# Gripping loops: a minibinder for a Photorhabdus PAAR protein

A site made of loops poses an awkward chemical problem. Greasy side chains lie among exposed backbone amides and carbonyls, so a binder has to cover the former without stranding the latter away from water. The target here, a PAAR domain-containing protein from Photorhabdus, offers such a site to a 65-residue minibinder. All structures and outcomes below are computed predictions, untested by experiment.

Target sequence: MRSVVEGKKIILKGDTTTTGGDVLNGSGLVNQQRSVACKGDPVFCPACKQTGAIAEGSHLFNIQGIPVALEGHIVNCGCSTGACRLKVRP

Starting binder: SPLRENARIAQQAIATFRADNGPGRMTVEVDPRRRRIQIELTSYRTRKRLIIELRDDTLYIAIAN

A model of the two together, with the target as the first chain:
Amino acid sequence: MRSVVEGKKIILKGDTTTTGGDVLNGSGLVNQQRSVACKGDPVFCPACKQTGAIAEGSHLFNIQGIPVALEGHIVNCGCSTGACRLKVRP
Amino acid sequence: SPLRENARIAQQAIATFRADNGPGRMTVEVDPRRRRIQIELTSYRTRKRLIIELRDDTLYIAIAN
Repeated sequence: MRSVVEGKKIILKGDTTTTGGDVLNGSGLVNQQRSVACKGDPVFCPACKQTGAIAEGSHLFNIQGIPVALEGHIVNCGCSTGACRLKVRP
Repeated sequence: SPLRENARIAQQAIATFRADNGPGRMTVEVDPRRRRIQIELTSYRTRKRLIIELRDDTLYIAIAN
């Protein structure tokens, strides 16, 4: 089962975005056999056709000082701020 | 294994909490009838409480005051 932090599911490599994008990479920590994503990790956004980065992370859970990304966190890409948000892939 | 993954995640959450809040008191509650394990780490300095709960193979992590 996917871990829950602050009432939100953690984001893993291969998870999606509200604009149909994909989380391209993660850290060395693993959940459901997939790397845990952190703030700054790359995300492809097909809506604006840019590789952006995760813009937010948990205030209580980090990996080597880098905050872990959670469900609903913003992705900085070519879309309007807040339009691209992380989703769990079912 | 899911258990090994959860253990590593819990260890990292504890490490994060200790880096931010310093040493603290750890208590562990086990309820096998509810298939639940709860770890509570309370900082001596900040008095914040890290709650880590494993229930039905899902790990829940939160701060409580």

The starting binder meets the target with its first helix and its fourth strand. Each trial mutates the working design, meaning the best variant so far, and is judged against it.

## L59F

Binder Leu59, on the fourth strand, makes a backbone-to-backbone hydrogen bond with target Val4. Does L59F improve predicted binding? No, it makes it far worse, and leucine stays.

The variant has no reliable placement on the target. Phenylalanine could make the same backbone bond, so the contacts don't explain this; perhaps its ring disturbs how the strand sits.

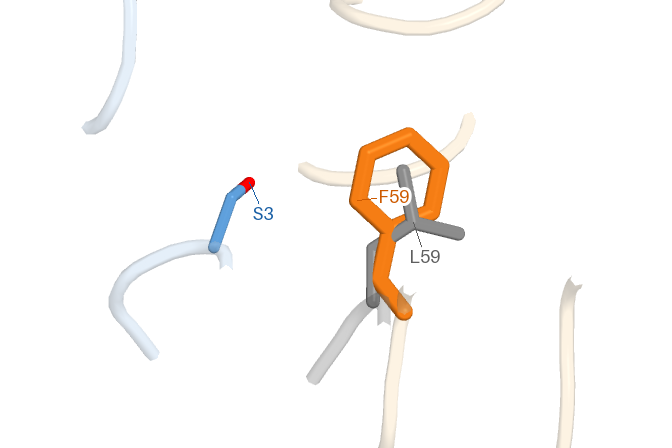
L59F near target Ser3, with the old side chain in gray, the new one in orange and the target in blue. The close-ups each come from a single predicted structure, whose polar contacts are dashed; the discussion ignores those that don't recur across predictions.

## D20Q

Binder Asp20, on the first helix, only grazes target His59. If we swap in D20Q, is the binder expected to hold on any differently? Yes, it holds on better, and D20Q joins the working design.

Gln20 hydrogen bonds to the backbone of His59. Glutamine is longer than aspartate and can donate a hydrogen bond, which probably lets it engage a loop that aspartate could not.

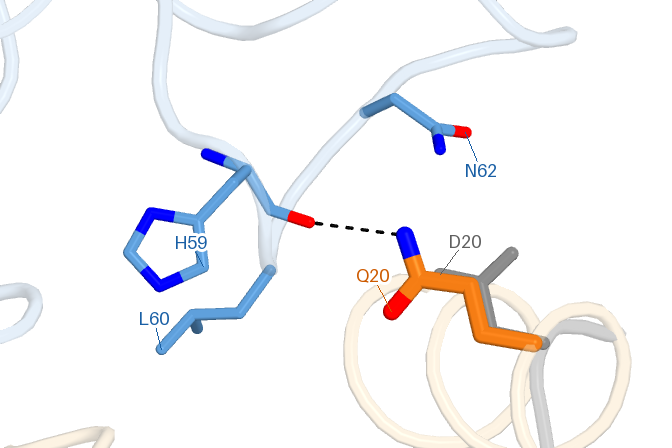
D20Q with target His59, Leu60 and Asn62.

## Y60E

On the strand, binder Tyr60 rests against target Val4. Tighter or looser binding after Y60E? Far looser, by prediction, so tyrosine is kept.

No convincing complex forms. An aromatic ring can cover valine's methyl groups, whereas glutamate probably offers too little nonpolar surface and brings a charge that prefers water.

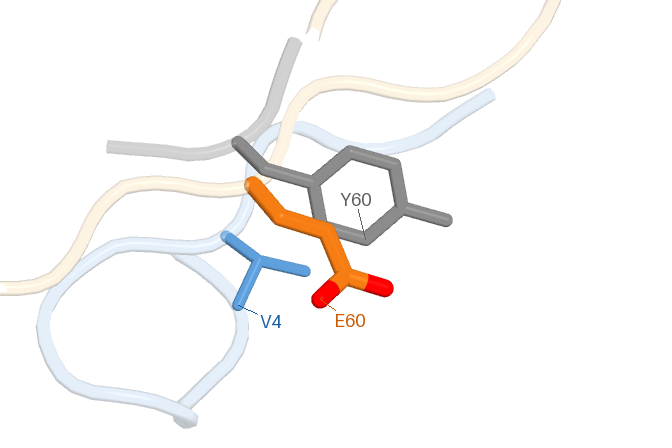
Y60E beside target Val4.

## P2V

Binder Pro2 sits at the start of the helix and has no steady contact with the target. Is the P2V variant predicted to bind worse? No, about equally, and the working design keeps proline.

Val2 finds no lasting partner either, which suggests that this position contributes little to the interface.

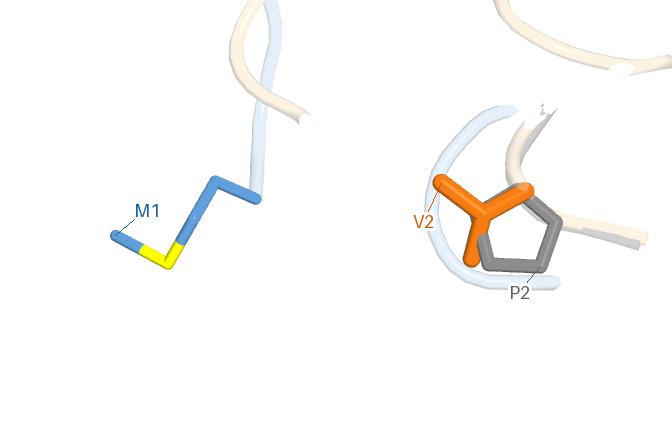
P2V with target Met1.

## A13R

Binder Ala13, in the helix, lies against target Phe61. Does A13R weaken or strengthen the modelled association? It weakens it greatly, and alanine remains.

The binder can no longer be placed with confidence. Alanine's lone methyl group likely lets the helix come close to the aromatic ring, leaving little room for a long, charged arginine.

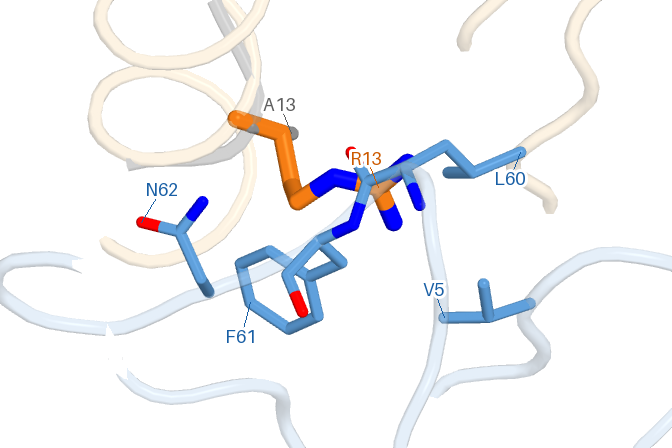
A13R overlaid on the earlier pose, with target Val5, Leu60, Phe61 and Asn62.

## I61T

Binder Ile61 pairs its strand backbone with target Val4 and Glu6, and presses against target Val5. How would predicted binding shift if the binder took on I61T? It would likely weaken sharply, so the mutation is dropped.

No dependable bound arrangement emerges. Threonine keeps isoleucine's strand-friendly branching but is smaller and polar, so lost hydrophobic contact with Val5 is a plausible cause.

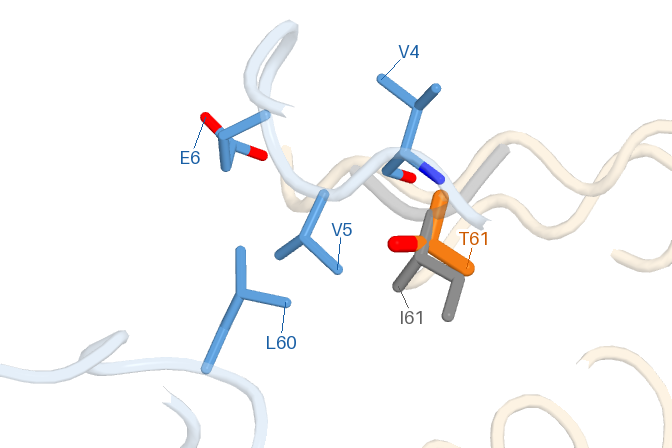
I61T overlaid on the earlier pose, with target Val4, Val5, Glu6 and Leu60.

## E5K

Early in the helix, binder Glu5 touches target Val30 and Asn31 and hydrogen bonds to the backbone of target Gln32 and Gln33. Does E5K improve computed binding? No, it makes it much worse, and glutamate stays.

The variant's position on the target becomes uncertain. A carboxylate accepts hydrogen bonds from backbone amides, while lysine's ammonium group can only donate, so the swap probably removes an anchor.

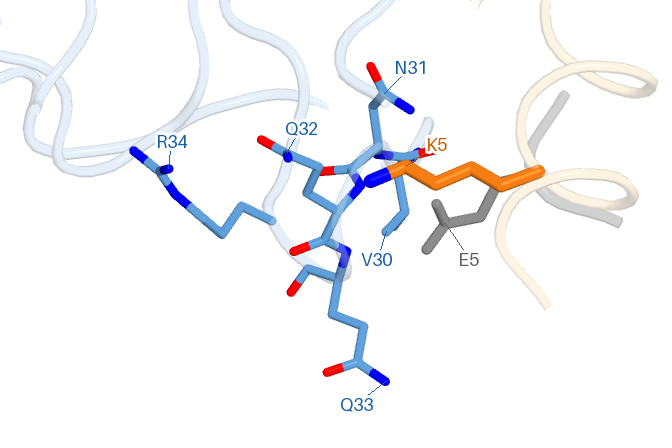
E5K overlaid on the earlier pose, with target Val30 through Arg34.

## T16Q

Binder Thr16, in the helix, nestles against target Leu60, Phe61 and Asn62, and hydrogen bonds to the Asn62 backbone. With T16Q swapped in, does the modelled hold change? Yes, it loosens drastically, and threonine is retained.

There is no trustworthy complex to inspect. Glutamine can also form hydrogen bonds, so the likelier trouble is its length where helix and loop run close together.

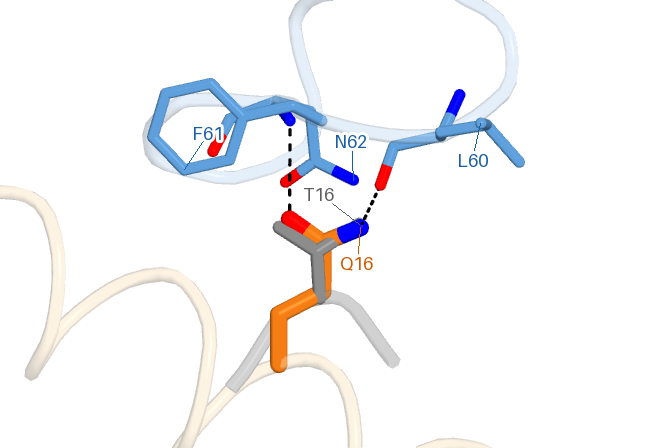
T16Q with target Leu60, Phe61 and Asn62.

## E5R

This trial returns to binder Glu5, which contacts the target loop from Val30 to Gln33. Tighter or looser binding after E5R? The prediction is much looser, and glutamate again stays.

Arginine, like lysine, yields no well-defined complex. Both are positively charged donors, which supports the idea that this stretch of target backbone wants an acceptor.

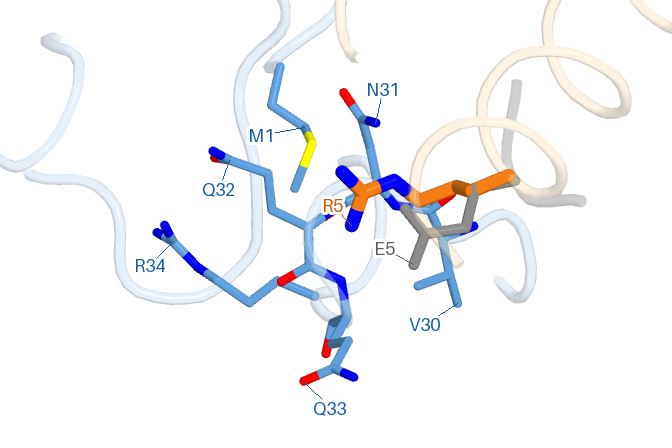
E5R overlaid on the earlier pose, with target Val30 through Arg34.

## L59E+I61V

Binder Leu59 and Ile61 both pair with the backbone of target Val4, and Ile61 also bonds to target Glu6 and touches Val5. Does L59E+I61V weaken or strengthen the predicted association? It weakens it severely, and neither mutation is kept.

The binder finds no clear seat. One mutation puts a charge in place of a hydrophobic side chain and the other trims away a carbon. Either could unsettle the strand, and this trial cannot separate them.

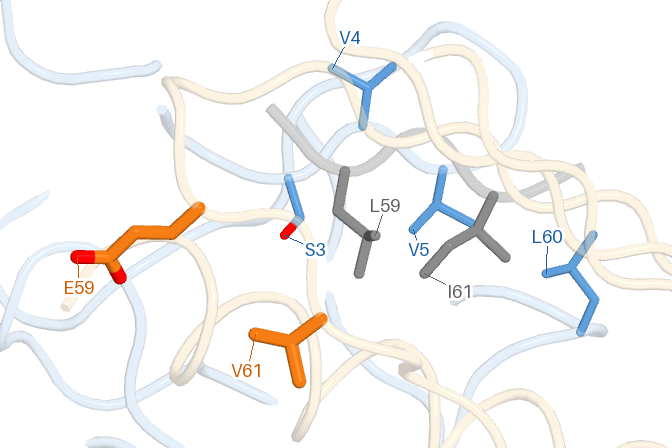
L59E+I61V overlaid on the earlier pose, with target Ser3, Val4, Val5 and Leu60.

## A15R+A62R

Binder Ala15, in the helix, has no steady target contact, while Ala62, on the strand, just brushes target Leu60. How would predicted binding shift with A15R+A62R? It would probably strengthen, and both mutations enter the working design.

Arg15 still has no regular partner, and Arg62 only skims target Glu6. Attraction to that glutamate may help, as may changes within the binder, but such sparse contacts explain little, and neither mutation can be credited alone.

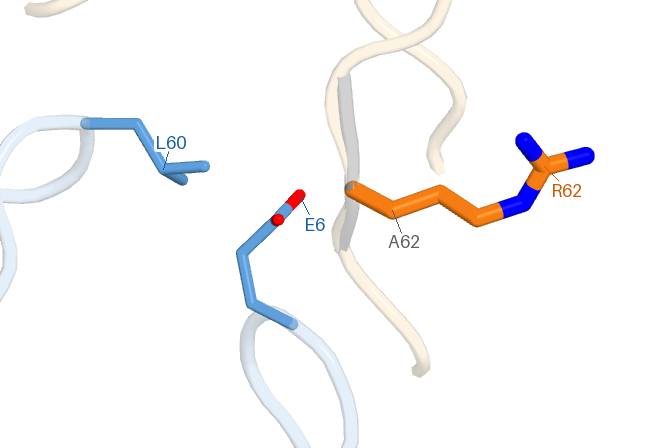
A62R with target Glu6 and Leu60.

## Y60E in the new background

With the two arginines in place, binder Tyr60 still leans on target Val4. Does Y60E improve predicted binding in this setting? No, it makes it far worse, and tyrosine stays.

Once more the complex is poorly defined. The added positive charge does not rescue glutamate here, consistent with a need for nonpolar cover over Val4.

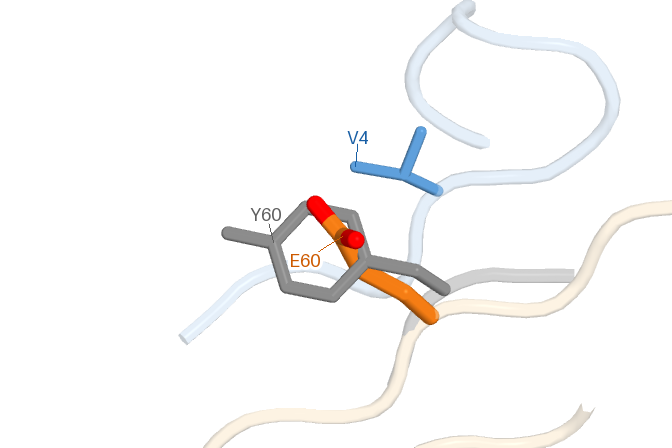
Y60E and target Val4.

## Q12F+Q20N

In the helix, binder Gln12 lies against target Leu29, Phe61 and Ile63 and hydrogen bonds to the backbone of target Asn62. Binder Gln20 bonds to the backbone of target His59. If we swap in Q12F+Q20N, is the hold expected to differ? Yes, it is far weaker, so both glutamines remain.

No credible docking results. Phenylalanine might seem suited to those greasy neighbours, but it is bulkier and cannot make glutamine's side-chain bond, while asparagine may fall short of His59. Either mutation, or both, could be responsible.

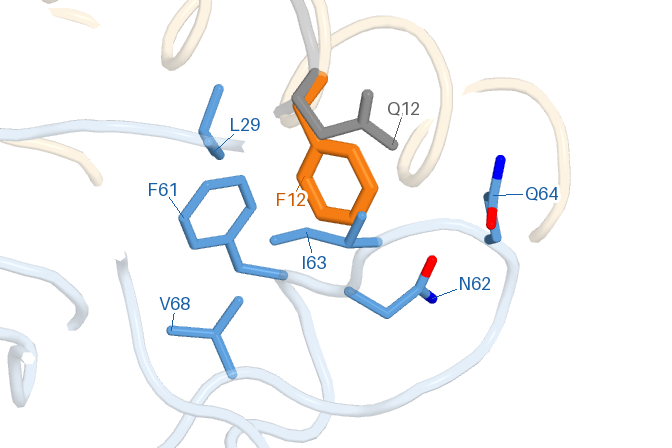
Q12F overlaid on the earlier pose, with target residues including Leu29, Phe61, Asn62 and Ile63.

## L59F in the new background

Binder Leu59 keeps its backbone bond to target Val4 in a working design that now carries D20Q+A15R+A62R. Is the L59F variant predicted to bind worse? Yes, far worse, and leucine is retained.

The placement is again unreliable. Seeing this in two backgrounds suggests that the ring itself fits badly, although the target contacts don't show why.

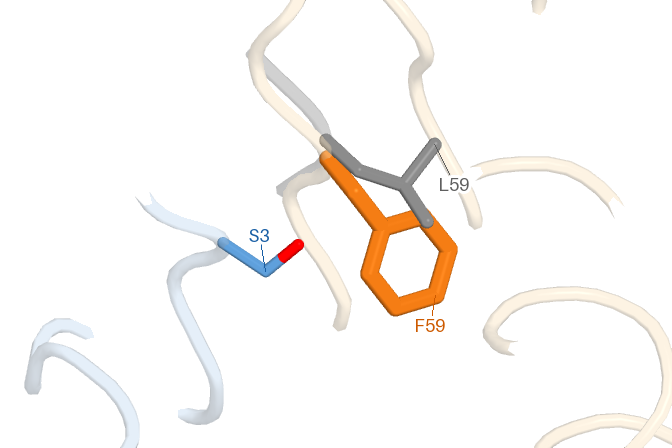
L59F and target Ser3.

## I63R

Binder Ile63, late in the strand, sits against target Leu60, and its backbone hydrogen bonds to target Glu6. Does I63R weaken or strengthen the computed association? It strengthens it, and the mutation is carried forward.

Arg63 still touches Leu60, presumably through its hydrocarbon stem, but the bond to Glu6 is gone, as is binder Thr16's contact with Leu60. These contacts don't account for the gain. A charged tip may simply suit a partly exposed position better than isoleucine does.

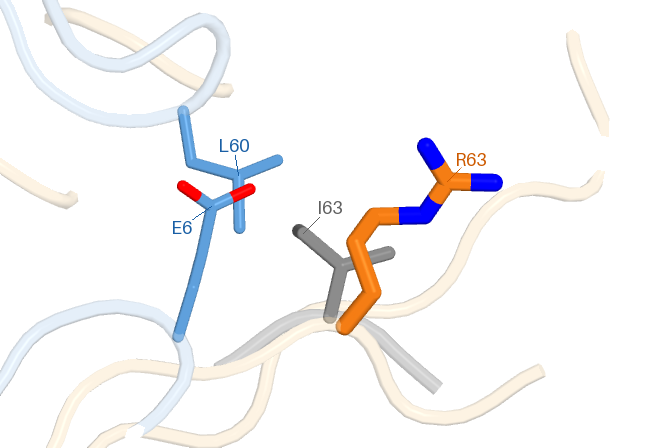
I63R with target Glu6 and Leu60.

## T16S

Binder Thr16 now touches target Phe61 and Asn62, hydrogen bonding to both the backbone and side chain of the latter. Tighter or looser predicted binding after T16S? Neither, really, and the working design keeps threonine.

Ser16 stays against Asn62 but loses the hydrogen bonds and the Phe61 contact. Since serine is tolerated and glutamine is not, small size seems to matter more here than those particular interactions.

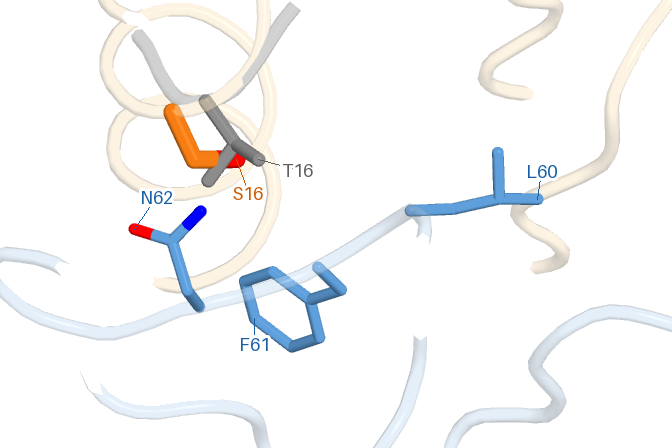
T16S with target Leu60, Phe61 and Asn62.

## R62K

In the current working design, binder Arg62 makes only glancing contact with target Leu60. Is the R62K variant expected to bind worse? No, about equally, so arginine stays.

Lys62 brushes Leu60 just as lightly. Both side chains are long and positive, so nothing unique to arginine appears necessary, though this swap does not test whether the charge matters.

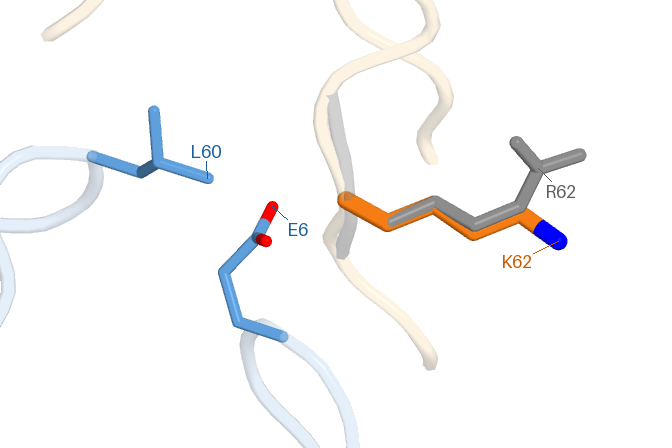
R62K with target Glu6 and Leu60.

## A15R+D20Q+A62R+I63R

The best design of the series carries A15R+D20Q+A62R+I63R. It is predicted to bind far better than the starting design, and its interface is modelled with confidence.

Final binder: SPLRENARIAQQAIRTFRAQNGPGRMTVEVDPRRRRIQIELTSYRTRKRLIIELRDDTLYIRRAN

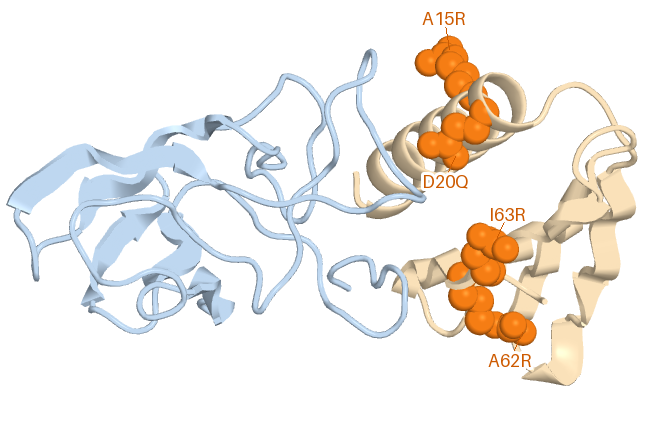
The whole final complex, with the target in pale blue, the binder in pale orange and side chains that differ from the start as orange spheres.

## What this target wants

The predictions favor a binder that satisfies the target's loop backbone while covering the nonpolar side chains nearby. On the binder's helix, that means an acceptor such as Glu5 for the backbone of target Gln32 and Gln33, and a long polar side chain such as Gln20 to reach target His59. Between them, a tiny residue at binder position 13 and a small one, threonine or serine, at 16 suit the close approach to target Phe61 and Asn62. Binder Ile9 and Gln12 cover target Leu29 and Phe61, although neither is tested alone.

On the binder's strand, Leu59 and Ile61 pair with the backbone near the target's N terminus, and in the final model binder Asp57 extends that pairing to target Met1. The favored side chains are largely hydrophobic: leucine at 59, tyrosine at 60 over target Val4, and isoleucine at 61 against target Val5. Positive residues are welcome at the margins, with arginine at binder position 63, and arginine at 15 together with arginine or lysine at 62.

The predictions argue against a positive charge at binder position 5, long side chains at 13 or 16, phenylalanine at 59, glutamate at 60 and threonine at 61. The pairs L59E+I61V and Q12F+Q20N are also best avoided.